An arginine sits in a surface loop of phosphoserine phosphatase, between a glutamate and a helix that carries both aromatic and charged side chains. A nanobody of 113 residues is modeled against this mixed surface. All structures here are computed, and every effect on binding is an estimate that no experiment has checked.

Target sequence: MHRISIVRRVEGGKEPAFSVASKLVTDDQLPAQLSRAHEIADGADVVLVPAPLARTTPKIVVMDVDSTFIEDEVIDLLAAEAGAAKKVAKVTEKAMRGELDFEESLRARVKTLKGLPEKVLDDVRAAVTPTGGAAELVSLVQSNGGRVGLVSGGFTQILAPLAEQFGITDYAANTLEISGGKVTGKVEGRVVDAKFKRRFLRQLCEDAGMPVEAAVAIGDGANDALMVQEAGLGIAFCPKPALAEVADATVSVRRLDAVWAAVTGRMN

Starting nanobody: QVQLQESGGGLVQPGGSLRLSCAASGTIDFFNELGWYRQAPGKERELVASIVLRTLTDYAESVEGRFTISRDNVKNTLYLQMNSLKPEDTAMYYCRDFSTGSWGQGTQVTVSS

Co-folded model of the target and the binder:
């Protein structure tokens, strides 16, 4: 039995507001029912939930942070505080042209932050906005005996207090090197890239005694592709095109509890 | 505040072994990512090994296959098993909690004949 869910934005409610309609289908029914779901959805999101996940609550949910768990891109907030927004945009442009790989891009962008007072990190932490439905999703997963993991190409200095706020103990991110009360412009330690995100998903599943087929992975960008493809259900959340093309499904409503609704067929 | 204290350093001959420990005290509810760094005289501090979750480990190329990082979350202790030690491993070794940004005071490892 698979679950087919339609997640639709609802007019006239809180923005973003959504509804879910779902049904369980057999393998024989699946081609016809999926085609009909796409017709009924009329552009709303259609999510096919595989059999391991279709009849239970998600027990492992791993999410990207920037533009997924939070509304923000932390590097852009930091760049604005450093007066480096144009420099960061130039590095991003080079990376989009293929002139920099992921690690080269990360290191080049962090270099533009050299000299930023450590105290500014407090201001950035305060400016970060959790995505609507983030608290709801975390609560629903944890109250049903599941685990939430956060894995980020962003920075531990921002992520660690945020994770604590939500009661999330399983997380990893890059680290800004700080010396003399200032950002040095270097990344400390190992880099969180797409391969690391997949390793993180695998390890979290192993720690929980669960196969990756039982996990939901949520991200928005190319750096999430390996993790999203590995999970039993990979969700592209308000995504960039590259991730949408490889994910199992897209959720285009800017609410993280819409993923819970898609998986379970219930709003809560 | 997290306080970190390393131990287990000392003088050892090439080819020998040492086991470093890092005891953590204070509030460590989010003992997520930990690491060992080392600093040789006149050089920058470098990451040797890191661990996140129960066993997701990463190693510097210079120590891979010889060093093993591990953790005991019940005892709040991080370990570094160092085998096949070389003179190039001579350094002050520091433990690091990436979540809090805390450093230990360091423990000296000296590999010489």

Residues are numbered sequentially along each chain, without an antibody numbering scheme. The loop arginine is the target's R190, and its acidic neighbor is E188. The helix presents F196, R199, F200, Q203, L204 and D207, mostly to the nanobody's CDR2, while a strand containing Y171 meets CDR1 and CDR3. The starting nanobody is the first lead, and each mutant is built from the current lead and compared with it.

## Positions 54 and 98

The first mutant combines R to K at position 54, in CDR2, with F to E at position 98, in CDR3. The binder's R54 forms a salt bridge and a backbone hydrogen bond with the target's D207, and its F98 rests against the target's T175 and E188.

Predicted affinity falls sharply, and the model cannot place the mutant reliably. Lysine keeps the charge at 54, whereas glutamate replaces a ring with an acid near the target's E188. Repulsion is a plausible cause, but the two substitutions cannot be judged separately.

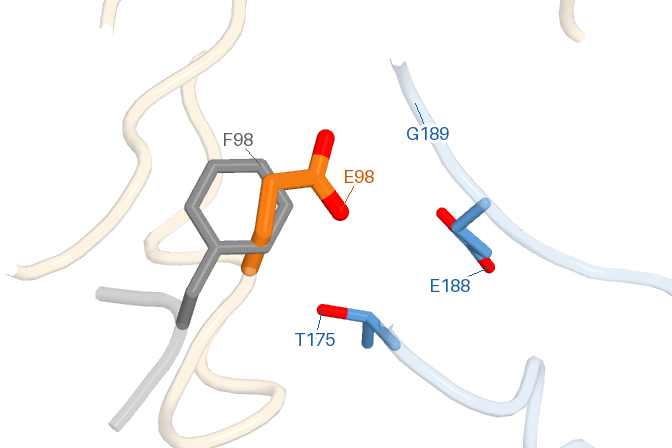
F to E at position 98 beside the target's T175, E188 and G189, with the old side chain gray, the new one orange and target residues blue. Dashes in these pictures mark polar contacts in a single prediction; the discussion ignores those that don't recur across predictions.

## Position 52

This mutant changes V to L at position 52, in CDR2. The valine only grazes the target's Y171, A172 and F196.

The result is a steep fall in predicted affinity, with no dependable bound arrangement. Light contact need not mean spare room: leucine reaches farther than valine and may crowd the interface or reshape the loop.

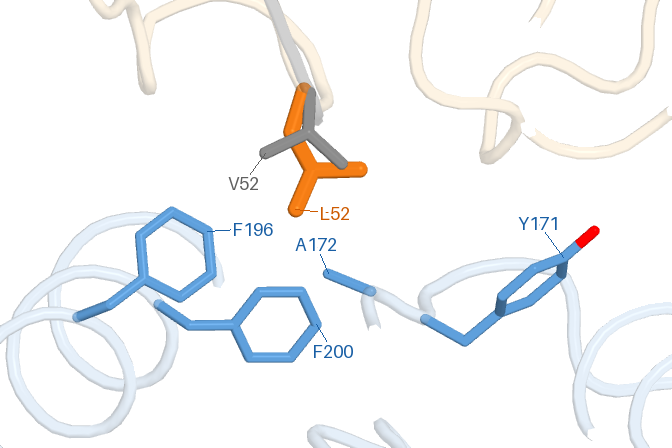
V to L at position 52, laid onto the earlier design's pose, near the target's Y171, A172, F196 and F200.

## Position 58

The substitution is D to T at position 58, in CDR2. The aspartate lies against the target's R190 and forms a salt bridge with its R199.

Predicted affinity drops a long way, and the mutant's placement becomes uncertain. Threonine probably suits this spot poorly because it offers no negative charge to the two arginines, and its branched shape may add to the cost.

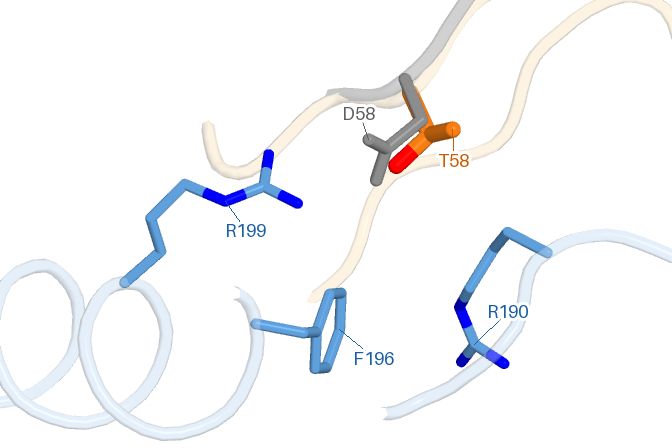
D to T at position 58, with the target's R190, F196 and R199.

## Positions 56 and 58

Two CDR2 substitutions come together: L to K at position 56 and D to A at position 58. The leucine nestles among the target's F196, R199, F200 and Q203, and the aspartate pairs with R199.

For this pair, predicted affinity falls heavily and no convincing complex emerges. Lysine brings positive charge to a largely nonpolar patch beside R199, just as alanine removes that arginine's partner. Either could be responsible.

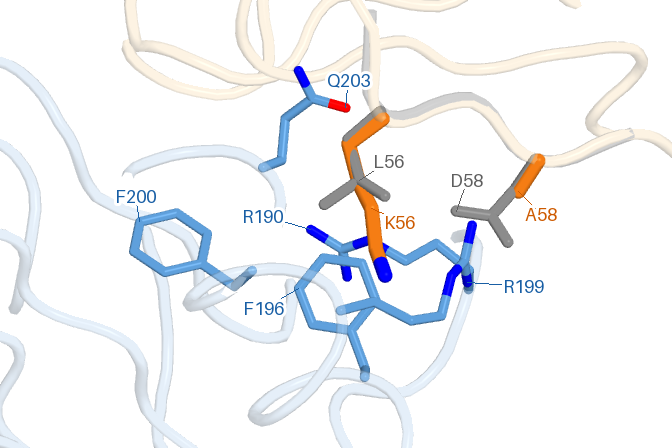
L to K at position 56 and D to A at position 58, laid onto the earlier design's pose, with the target's R190, F196, R199, F200 and Q203.

## Position 98

Here the change is F to Y at position 98. The phenylalanine ring touches the target's T175 and E188.

Predicted affinity rises, and this mutant becomes the current lead. The tyrosine stays against T175, but loses the contact with E188 and shows no new hydrogen bond, so the contacts do not explain the gain. A ring with a polar tip may simply suit these polar surroundings.

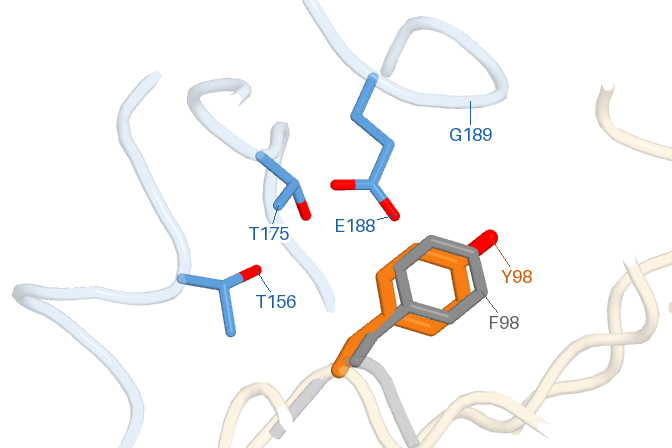
F to Y at position 98, with the target's T156, T175, E188 and G189.

## Position 99

On the lead carrying Y98, the next mutant changes S to N at position 99, in CDR3. The serine hydrogen-bonds to the target's Y171.

A large fall in predicted affinity follows. Asparagine keeps the bond to Y171 and adds one to the target's E164, so the contacts alone would suggest the opposite. The larger amide may strain the loop or cost more to strip of water than its bonds repay.

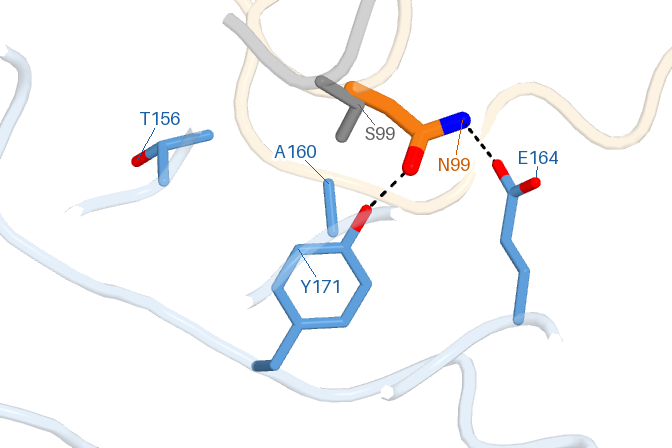
S to N at position 99, with the target's T156, A160, E164 and Y171.

## Position 50

The substitution is S to Y at position 50, at the start of CDR2. The serine just brushes the target's R190.

Predicted affinity falls far below that of the current lead, and the model settles on no clear docking. Tyrosine can stack against arginine, but here the ring probably lacks room and may disturb R190's contacts with the binder's E33 and D58.

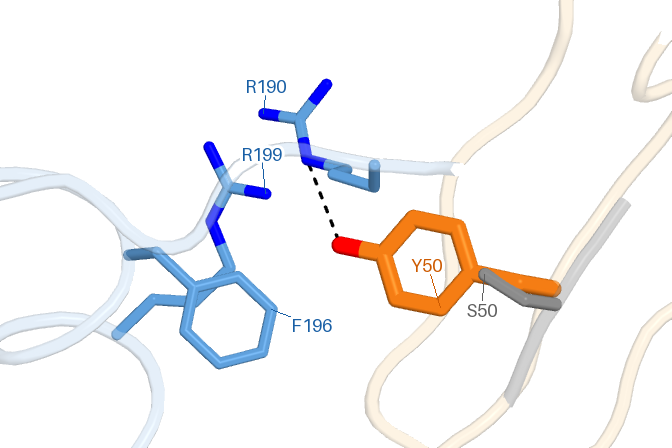
S to Y at position 50, with the target's R190, F196 and R199.

## Positions 55 and 58

This mutant pairs T to D at position 55 with D to R at position 58, both in CDR2. The threonine hydrogen-bonds to the target's Q203, while the aspartate sits by R190 and R199.

Together they bring a severe fall in predicted affinity and leave the binding geometry unresolved. An arginine facing two target arginines is likely to be repelled, consistent with the earlier losses at 58. The share due to position 55 is unknown.

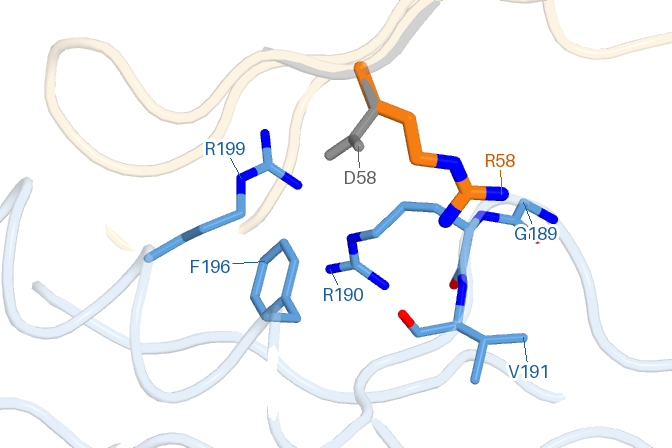
D to R at position 58, laid onto the earlier design's pose, with the target's G189, R190, V191, F196 and R199.

## Position 101

The change is G to L at position 101, in CDR3. The glycine has no consistent contact with the target.

Predicted affinity is essentially unchanged, so the current lead keeps its glycine. Leucine reaches the target's Q157, the binder's N32 gains a hydrogen bond to Y171, and its L47 meets R190. However, the binder's S99 loses its bond to Y171, and these shifts may roughly cancel.

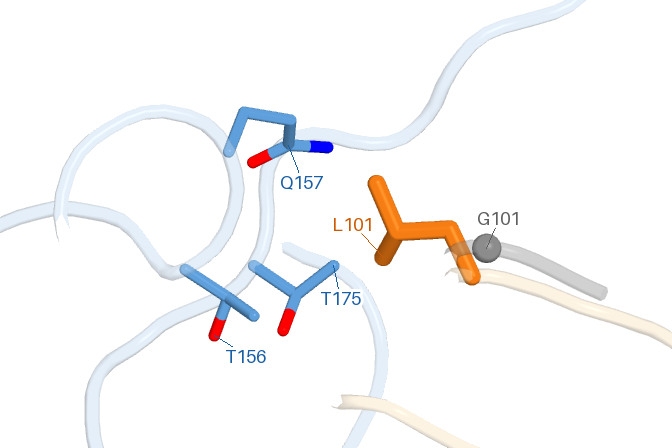
G to L at position 101, with the target's T156, Q157 and T175.

## Positions 30 and 54

This mutant combines F to G at position 30, in CDR1, with R to S at position 54. The phenylalanine touches the target's E164 and T169 in the starting model but has no lasting contact in the current lead. The arginine now leans on the target's D207 and keeps its backbone hydrogen bond, without the earlier salt bridge.

With both substitutions, predicted affinity rises, and both pass into the current lead. Serine preserves the backbone bond and adds hydrogen bonds to the target's Q203 and D207. Glycine makes no steady contact, and the binder's D29 comes near the like-charged E164 of the target. The short hydroxyl side chain may fit the helix well, but removing the ring at 30 could also contribute.

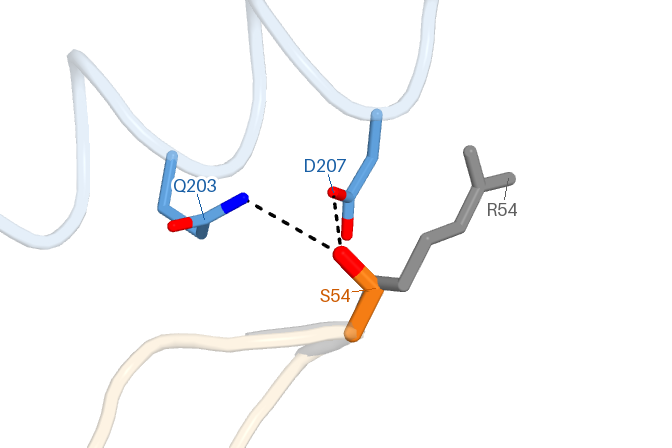
R to S at position 54, with the target's Q203 and D207.

## Position 53

On the lead carrying G30, S54 and Y98, the substitution is L to Y at position 53, in CDR2. The leucine fits among the target's D170, F200, Q203 and L204.

Predicted affinity falls steeply, and no trustworthy complex is found. The hollow between strand and helix seems to accommodate leucine but not a longer, rigid ring.

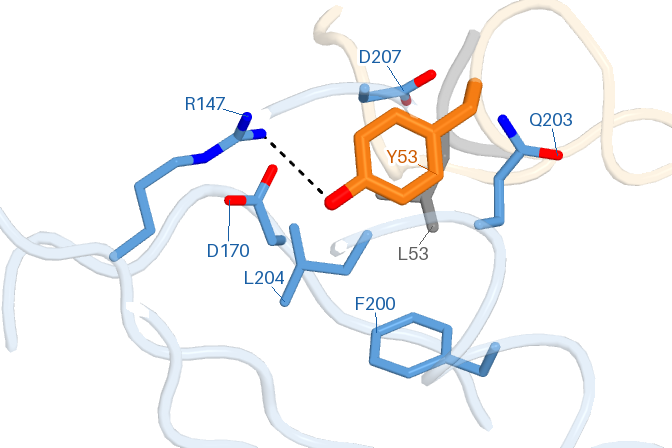
L to Y at position 53, with the target's R147, D170, F200, Q203, L204 and D207.

## Position 33

This mutant changes E to L at position 33, in CDR1. The glutamate forms a salt bridge with the target's R190.

There is a clear fall in predicted affinity. Leucine only skims the target's T156, A172 and A173. The binder's V52 gains contact with F200, while its N32 stops packing against Y171. These weak nonpolar contacts apparently cannot replace the charge pair.

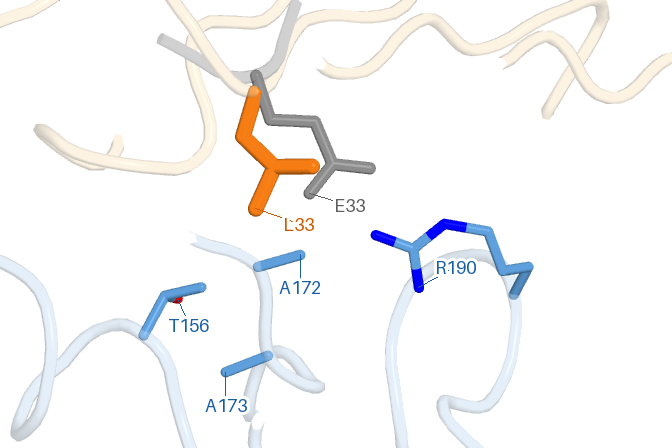
E to L at position 33, with the target's T156, A172, A173 and R190.

## Position 99 in a new background

S to N at position 99 returns, now alongside G30 and S54. The serine still hydrogen-bonds to the target's Y171.

Again, predicted affinity falls greatly. Asparagine retains that bond, and the binder's E44 forms a salt bridge with the target's K186, but the binder's N32 loses its hydrogen bond to the Y171 backbone. Losses in two backgrounds suggest that the amide itself fits poorly.

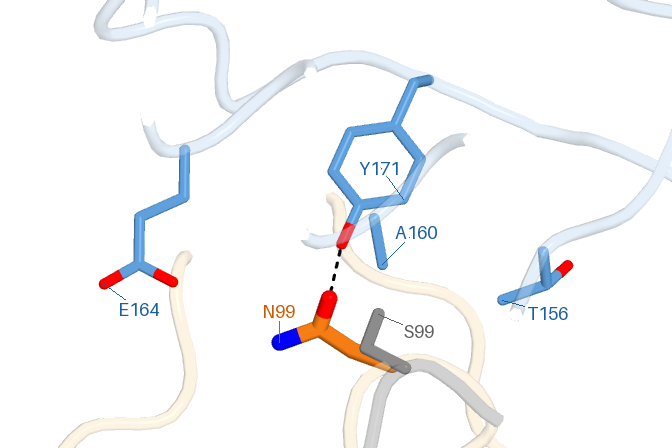
S to N at position 99 in this background, with the target's T156, A160, E164 and Y171.

## Position 52 in a new background

V to L at position 52 is also repeated on the current lead. As before, the valine lightly touches the target's Y171, A172 and F196.

The fall in predicted affinity is large. This time the mutant can be placed, with leucine against the target's F196 and F200. The binder's E44 pairs with K186 and its D29 moves away from E164, but its Y98 leaves T175. The extra bulk may shift the whole nanobody, outweighing any local gain.

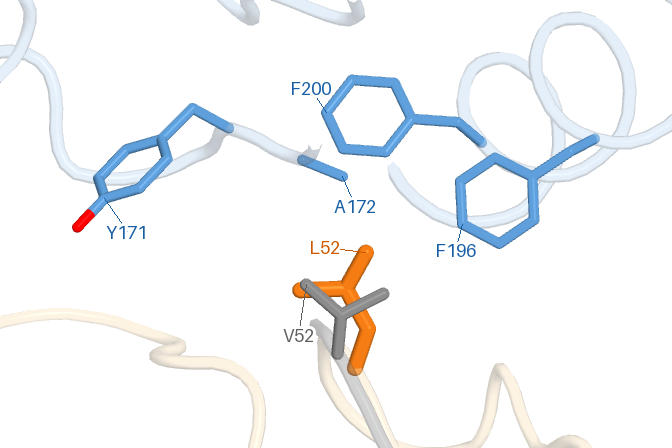
V to L at position 52 in this background, with the target's Y171, A172, F196 and F200.

## Position 58 in a new background

The substitution is D to N at position 58. In the current lead, the aspartate still touches the target's R190 and pairs with R199.

Predicted affinity falls distinctly. Asparagine stays against R190 but loses the salt bridge, and the binder's N32 and S99 both lose their hydrogen bonds to the target's Y171. Because the two side chains are so similar in shape, the result points to the value of the negative charge.

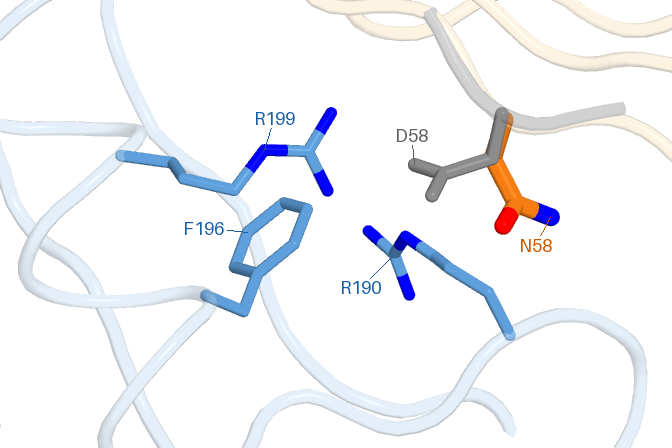
D to N at position 58, with the target's R190, F196 and R199.

## What the target favors

The best design overall carries F to G at position 30, R to S at position 54 and F to Y at position 98. Its predicted affinity is higher than that of the starting nanobody, and its interface is modeled with confidence.

Final nanobody: QVQLQESGGGLVQPGGSLRLSCAASGTIDGFNELGWYRQAPGKERELVASIVLSTLTDYAESVEGRFTISRDNVKNTLYLQMNSLKPEDTAMYYCRDYSTGSWGQGTQVTVSS

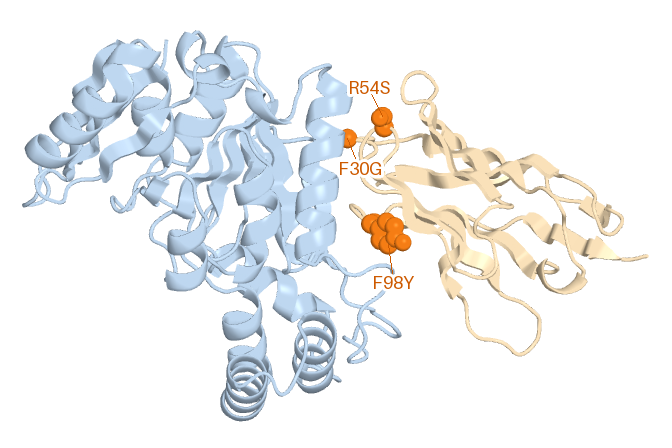
The whole final complex, with the target pale blue, the binder pale orange and side chains that differ from the start as orange spheres.

The predictions favor acids at binder positions 33 and 58, paired with the target's R190 and R199. Leucines at 53 and 56 cover the nonpolar face of the helix around F200, although 56 is never varied alone. Small hydroxyl side chains at 54 and 55 meet the helix's polar residues, with the caveat that S54 is tested only together with G30.

Tyrosine is preferred to phenylalanine at 98, against the target's T175, and serine to asparagine at 99, beside Y171. The binder's N32 also holds Y171, while its Y37 and R96 engage E188, but these three positions are untested.

The predictions argue against neutralizing either acid and against the bulkier replacements tried at 50, 52, 53 and 99. On this surface, they favor matched charges and compact side chains over added bulk, even when that bulk makes new contacts.